# Shaping a minibinder for an EF-hand domain-containing protein

A surface that mixes oily side chains with acids and amides poses a double problem: a binder has to cover the nonpolar groups while giving the polar ones either a partner or access to water. This site, on an EF-hand domain-containing protein from Bacilli, presented that mixture to a 92-residue minibinder.

Target sequence: MKKTKEERKRDRQILDLYHRHLTEKELEPLFEKFKQWKSGELTYFELTELIHEFHKKNQEIYKTFNYGDDEYLIFIAKRELNMFNEKDLENEVYQRWMY

Starting binder sequence: GLLSAGEVVEIILKAAEKPSAEAFYAVLKIIKKQPKDTKQEAFNKLAKRYKSEKFSPKQKDFIWYSLQYLALSVKGPGNDDEVAALINKIQQ

All structures and outcomes here were computed, and none was measured.

In the starting model, binder helix 2 lay against the target from Leu89 to Tyr99, while helix 4 met target residues including Asn82, Phe84, Glu86 and Leu89. Each variant was made from the best design so far and compared with it.

## Tyr25 to Ser

The Tyr25 to Ser variant, modelled with the target, was seemingly a stronger binder. On helix 2, the tyrosine had rested against target Glu92 and Gln95, whereas serine only grazed Gln95. Lost contact does not itself explain a gain, though a bulky ring may have suited these polar neighbours poorly. Ser25 was carried forward.

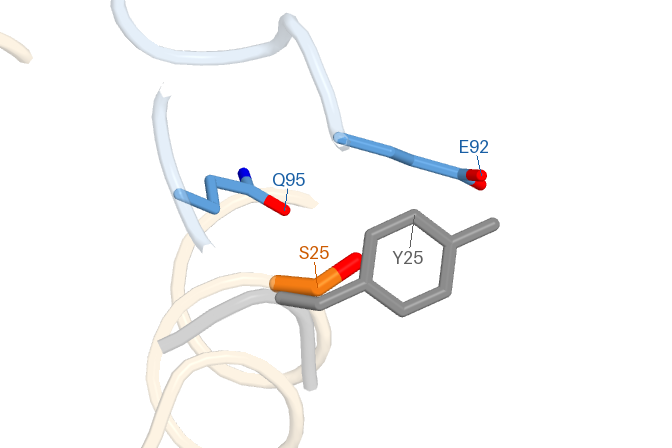
Tyr25 to Ser, with the old side chain in gray, the new one in orange, and target Glu92 and Gln95 in blue. The close-ups each come from a single predicted structure, whose polar contacts are dashed; the text follows the consensus of the predictions, so the two can differ.

## Leu28 to Tyr

The predicted verdict on Leu28 to Tyr was that binding worsened. This helix 2 leucine had covered target Leu89 and Glu90, but tyrosine reached only Glu90. Binder Tyr65 also lost Leu89, although new contacts formed with target Tyr99 and Glu86. Poorer burial of the nonpolar Leu89 probably outweighed those gains, and Leu28 stayed.

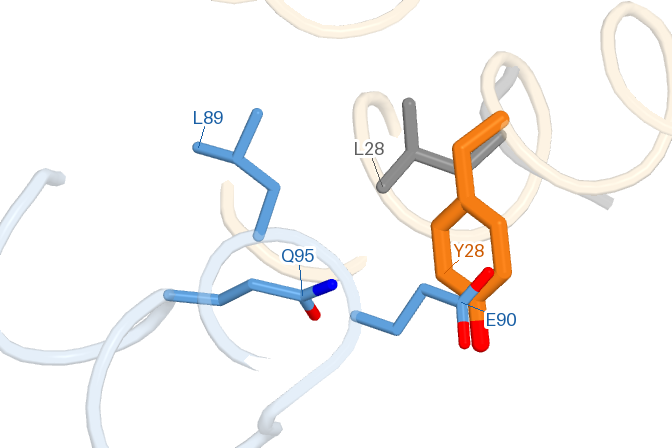
Leu28 to Tyr beside target Leu89, Glu90 and Gln95.

## Tyr65 to Phe

In the calculations, Tyr65 to Phe appeared neutral. Without its hydroxyl, the helix 4 ring still met target Phe84, Leu89 and Met98, and added Arg79. Binder Phe24 also reached target Met98, and binder Trp64 hydrogen-bonded to target Asn82. The hydroxyl seemed dispensable, but the added contacts brought no advantage and the mutation was not kept.

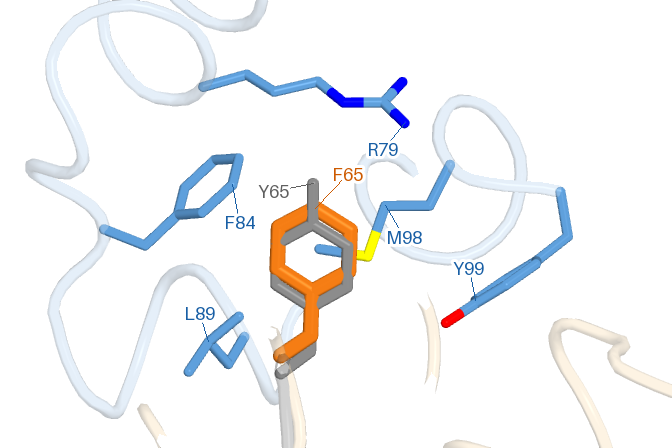
Tyr65 to Phe among target Arg79, Phe84, Leu89 and Met98.

## Tyr65 to Arg and Leu72 to Asn

Following Tyr65 to Arg and Leu72 to Asn, both on helix 4, the complex was predicted to be more stable. Arginine kept target Phe84 and Leu89 but gave up Met98. Asparagine lay against target Asn85 and Glu86, as leucine had, and added a hydrogen bond to the Phe84 backbone, which a leucine side chain cannot make. Binder Gln68 also settled against Phe84, and binder Trp64 hydrogen-bonded to target Asn82. Neither mutation could be credited alone, and both were carried forward.

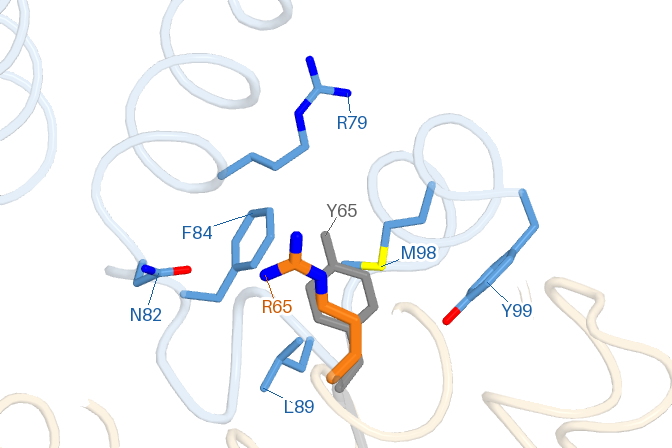
Tyr65 to Arg with target Asn82, Phe84, Leu89 and Met98.

## Asp80 to Glu

With Asp80 changed to Glu, the binder was expected to bind less strongly. In the best design so far, this helix 5 aspartate formed a salt bridge with target Arg10. Glutamate found no lasting partner, and binder Gln68 slipped off target Phe84. Since the charge was unchanged, the extra methylene probably misplaced the carboxylate. Asp80 was retained.

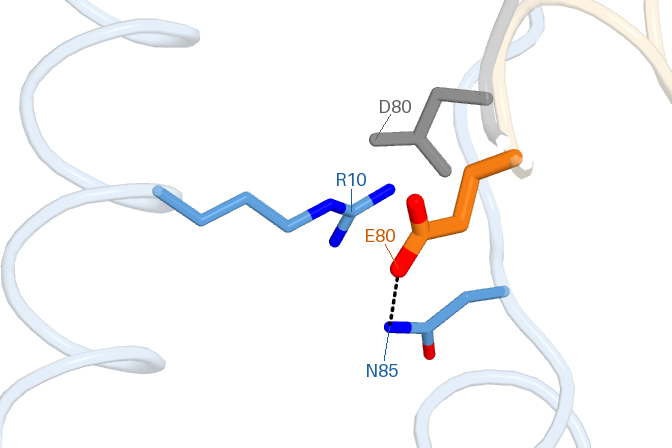
Asp80 to Glu with target Arg10 and Asn85.

## Gln68 to Tyr and Tyr69 to Arg

For Gln68 to Tyr together with Tyr69 to Arg, predicted binding worsened greatly. On helix 4, Gln68 had touched target Phe84, while Tyr69 had spanned target Glu86, Leu89 and Glu90 and hydrogen-bonded to the last. The variant could not be placed reliably, so its contacts were unknown. Either mutation might have been responsible, and both were dropped.

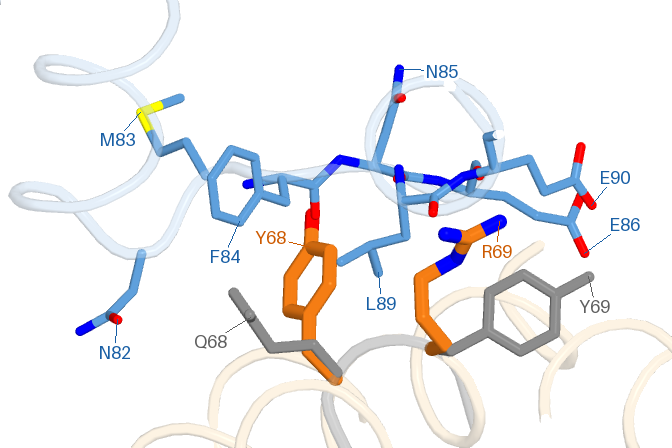
Gln68 to Tyr and Tyr69 to Arg, laid onto the earlier design's pose, with target Phe84, Glu86, Leu89 and Glu90.

## Phe24 to Trp and Leu28 to Asn

Modelled with the target, the variant carrying Phe24 to Trp and Leu28 to Asn seemed a weaker binder. Tryptophan kept the phenylalanine's contacts with target Leu89, Gln95 and Tyr99, and both new helix 2 residues hydrogen-bonded to the Leu89 backbone. However, the leucine's packing against target Leu89 and Glu90 was gone. A hydrogen bond must repay the cost of shedding water, so this may have been a poor trade, although the two effects were not separated. Neither mutation was kept.

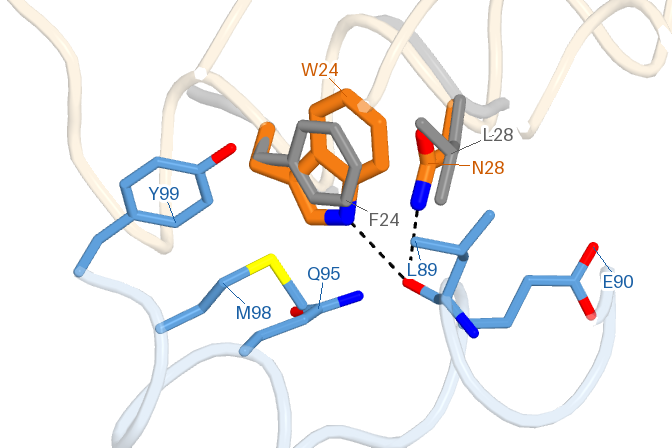
Phe24 to Trp and Leu28 to Asn near target Leu89, Glu90, Gln95 and Tyr99.

## Lys32 to Gly

In the calculations, Lys32 to Gly appeared to compromise binding severely. The lysine had formed a salt bridge from helix 2 to target Glu90, and the variant yielded no trustworthy complex. Glycine removes the charge and also tends to loosen helices, so either effect could have contributed. Lys32 stayed.

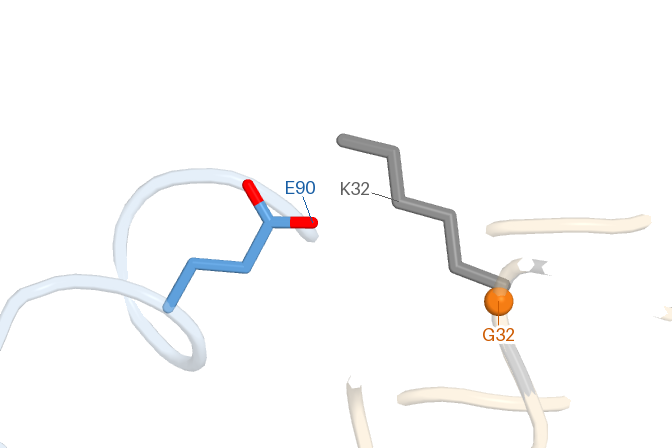
Lys32 to Gly, superimposed on the earlier design's pose, with target Glu90.

## Lys32 to Asn

Following Lys32 to Asn, the modelled complex was far less stable, again with no dependable arrangement. Asparagine is polar, but short and uncharged, so it could not replace the salt bridge to target Glu90. Both substitutions suggested a need for that charge pair, with the caveat that asparagine is also a poor helix former. The lysine was retained.

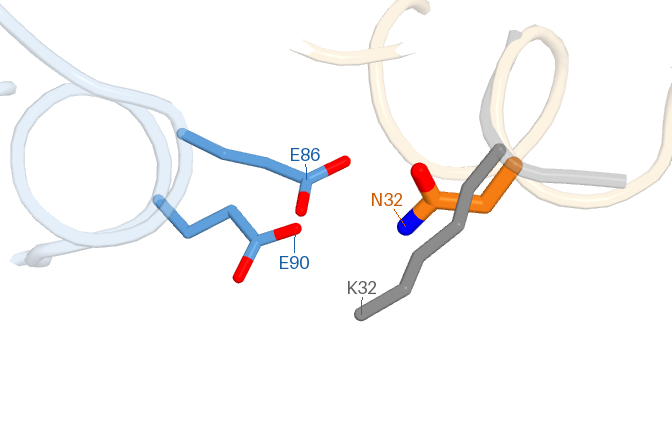
Lys32 to Asn, laid onto the earlier design's pose, with target Glu86 and Glu90.

## Asn72 to Asp

With Asn72 changed to Asp, the binder was predicted to bind far less strongly. The hydrogen bond to the backbone of target Phe84 gave way to one with the backbone of target Glu86, and the new carboxylate sat near that residue's negative charge. The binder's Gln68 and Asp80 also lost target Phe84 and Arg10, respectively. Because amide and acid are similar in shape, repulsion was the likely cause. Asn72 stayed.

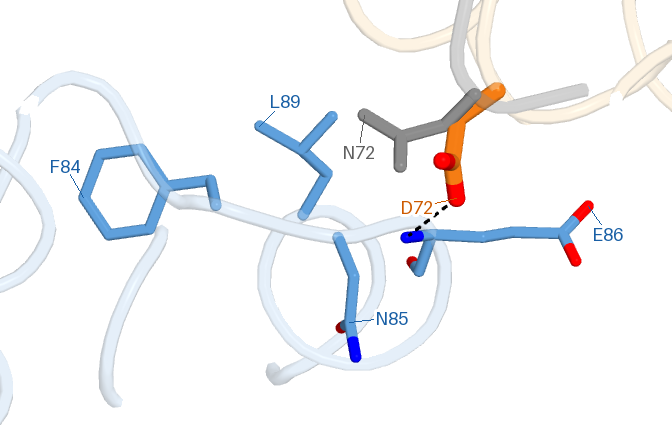
Asn72 to Asp beside target Phe84, Asn85 and Glu86.

## Ala21 to Asp

For Ala21 to Asp, computed binding worsened sharply. The small helix 2 alanine had sat against target Gln95, and the variant gave no credible placement from which to read a cause. A carboxylate may have been costly to strip of water in this spot. The mutation was discarded.

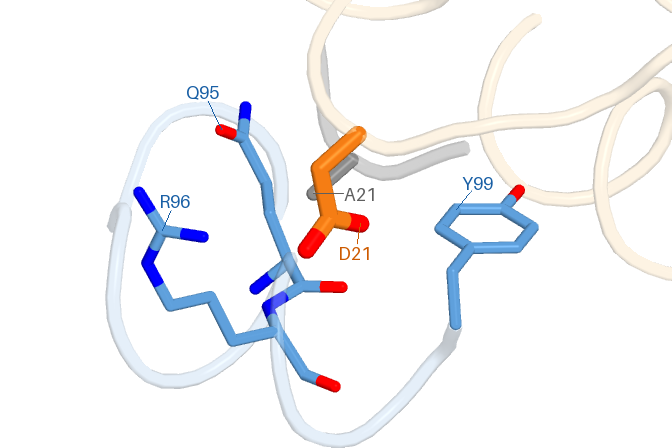
Ala21 to Asp, overlaid on the earlier design's pose, with target Gln95, Arg96 and Tyr99.

## Ala21 to Pro

The modelled Ala21 to Pro variant was seemingly no different as a binder. Proline kept target Gln95 and also reached Arg96 and Tyr99. It is often tolerated near the beginning of a helix, which may explain why it did no harm, but the wider contact earned nothing. Ala21 remained.

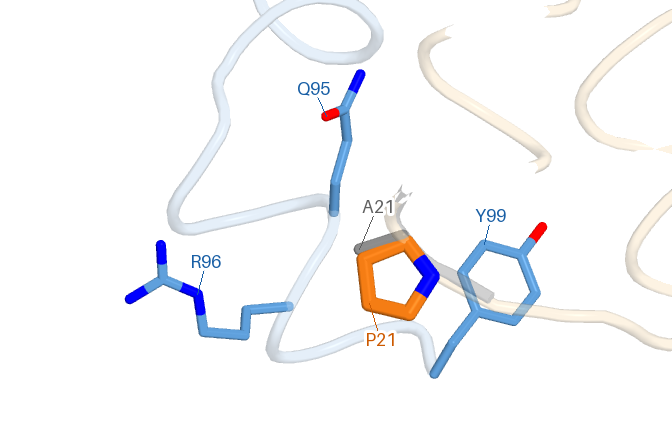
Ala21 to Pro with target Gln95, Arg96 and Tyr99.

## Glu22 to Asp

The predicted verdict on Glu22 to Asp was that binding held steady. Neither acid made a persistent contact with the target from this helix 2 position, so shortening the side chain presumably changed little at the interface. Glu22 was kept.

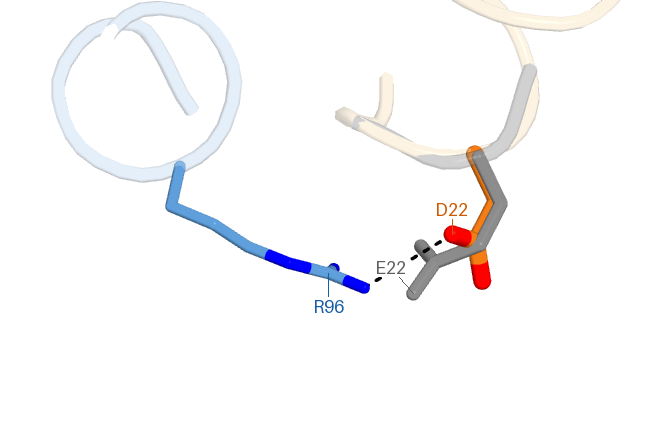
Glu22 to Asp shown with target Arg96.

## Asn72 to Trp

In the calculations, Asn72 to Trp appeared neutral. Tryptophan preserved the hydrogen bond to the backbone of target Phe84 and the contacts with Asn85 and Glu86. Binder Gln68 exchanged Phe84 for a hydrogen bond to target Asn82, and binder Asp80 lost target Arg10, suggesting that this salt bridge was not always essential. Position 72 seemed to accept bulk much more readily than negative charge. Asn72 stayed.

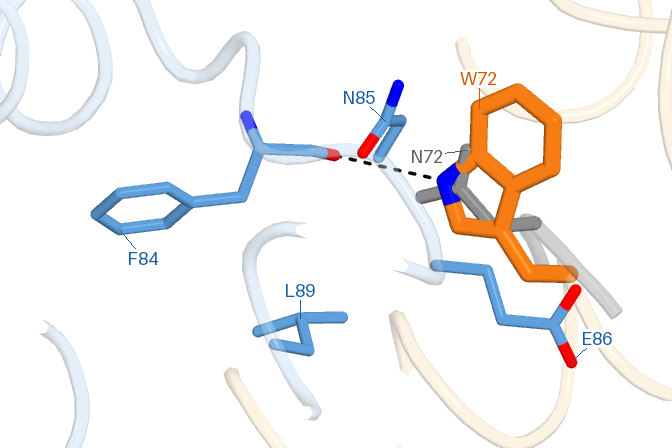
Asn72 to Trp beside target Phe84, Asn85 and Glu86.

## Ala21 to Pro and Gln68 to Met

Following Ala21 to Pro and Gln68 to Met, the complex was predicted to be less stable. Proline again met target Gln95, Arg96 and Tyr99. Methionine kept target Phe84 and added Asn82, but binder Arg65 lost Phe84. Proline alone had been neutral, which pointed to methionine or the combination, perhaps because a side chain with no amide suited this partly polar loop less well. Neither mutation was adopted.

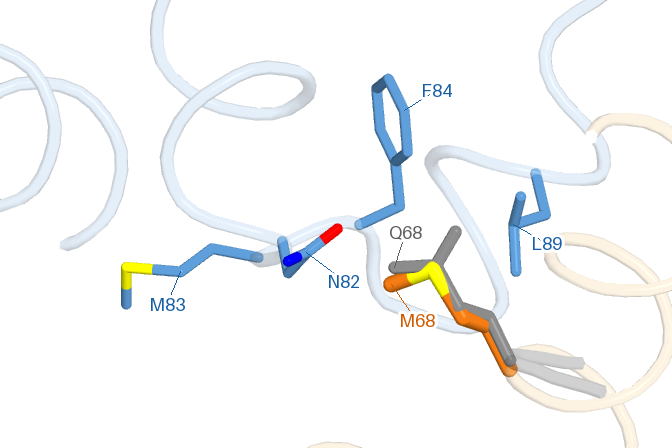
Gln68 to Met with target Asn82, Met83, Phe84 and Leu89.

## Ala21 to Ser

With Ala21 changed to Ser, the binder was expected to bind about as strongly. Like proline, serine extended the contact from target Gln95 to Arg96 and Tyr99. Tolerance of a hydroxyl suggested that aspartate's trouble lay in its charge or shape more than in polarity alone. Ala21 was retained.

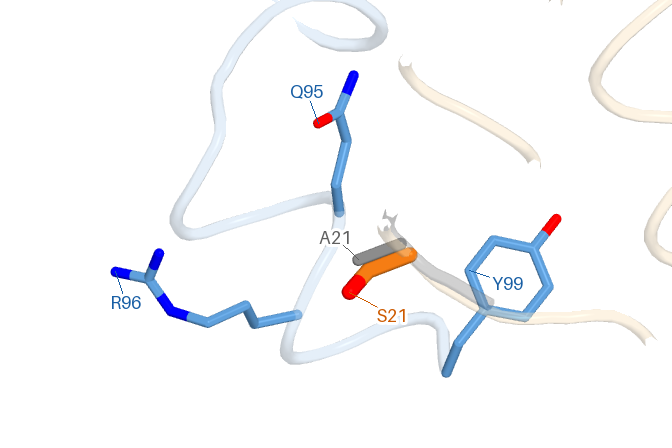
Ala21 to Ser near target Gln95, Arg96 and Tyr99.

## Trp64 to Ile

For Trp64 to Ile, predicted binding improved. The helix 4 tryptophan had leaned on target Asn82 and hydrogen-bonded to it, whereas isoleucine hardly reached it. Instead, binder Arg65 hydrogen-bonded to Asn82, binder Gln68 bonded to that residue's backbone, and binder Asp80 met target Met83. Removing the large indole may have let these residues settle against the target loop. Ile64 was carried forward.

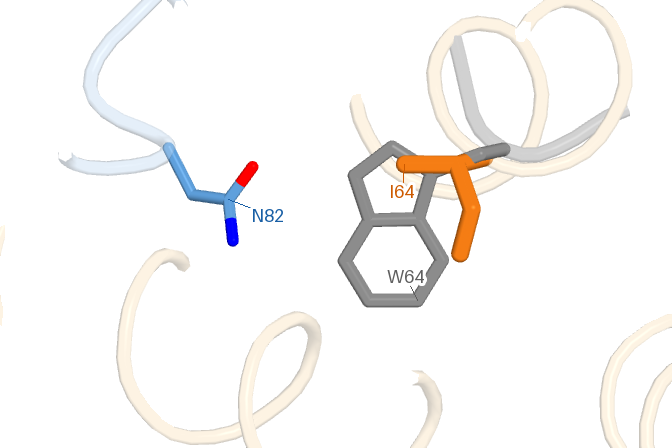
Trp64 to Ile with target Asn82.

## Arg65 to Phe and Gln91 to Thr

Modelled with the target, the variant carrying Arg65 to Phe and Gln91 to Thr seemed much the same as a binder. Both original residues had hydrogen-bonded to target Asn82. Threonine, on helix 5, made no lasting contact, while phenylalanine kept target Phe84, left Leu89 and gained Arg79, Met98 and Tyr99. Binder Gln68 shifted its hydrogen bond from the Asn82 backbone to the side chain. Added packing may have offset the lost bonds, and neither mutation was kept.

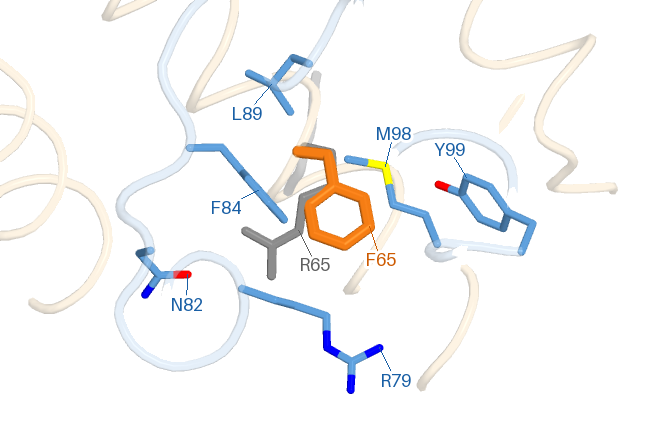
Arg65 to Phe among target Arg79, Asn82, Phe84, Leu89, Met98 and Tyr99.

## Ser20 to Glu

The predicted verdict on Ser20 to Glu was essentially unchanged binding. Both side chains merely brushed target Tyr99 from a binder loop, where the new charge could probably remain in water. Ser20 stayed.

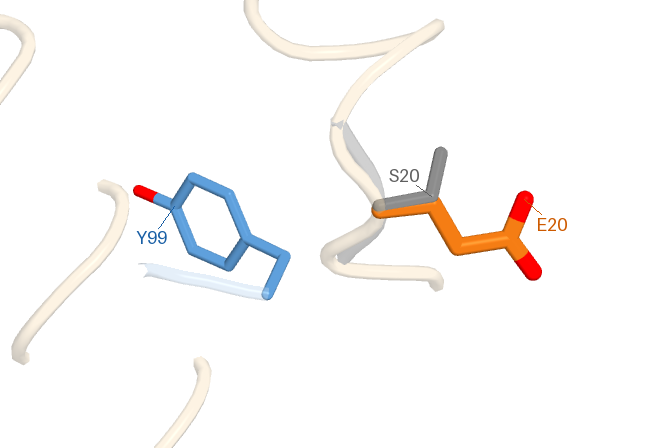
Ser20 to Glu with target Tyr99.

## The best design and what the target favored

The best design overall combined Tyr25 to Ser, Trp64 to Ile, Tyr65 to Arg and Leu72 to Asn. It ranked far above the start in predicted binding, and its interface was modelled with confidence.

Final binder sequence: GLLSAGEVVEIILKAAEKPSAEAFSAVLKIIKKQPKDTKQEAFNKLAKRYKSEKFSPKQKDFIIRSLQYLANSVKGPGNDDEVAALINKIQQ

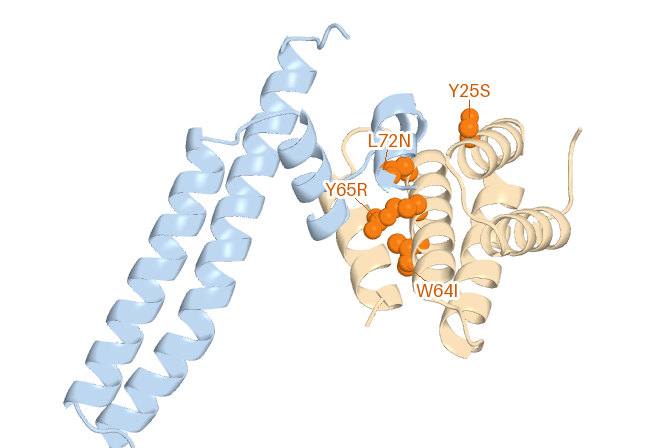
The whole final complex, with the target in pale blue, the binder in pale orange and the side chains that differ from the start as orange spheres.

The predictions favored a nonpolar centre, with binder Phe24, Leu28 and Tyr69 around target Leu89, and binder Pro19, Phe24 and Phe62 against target Tyr99. Beside it, they favored a long positive side chain at binder position 32 for target Glu90, and aspartate over glutamate at position 80, opposite target Arg10.

Along the target loop from Asn82 to Asn85, they favored hydrogen-bonding partners, supplied by binder Arg65, Gln68, Asn72, Asn88 and Gln91. Binder positions 65 and 72 also accepted aromatic rings, position 21 accepted compact uncharged residues, and positions 25 and 64 did better with serine and isoleucine than with large rings.

The changes to avoid in the binder, by these predictions, were aspartate at 21 or 72, loss of Lys32, and joint replacement of Gln68 and Tyr69 with tyrosine and arginine. Variants that replaced Leu28 or put methionine at 68 also fell behind, even though they made new contacts.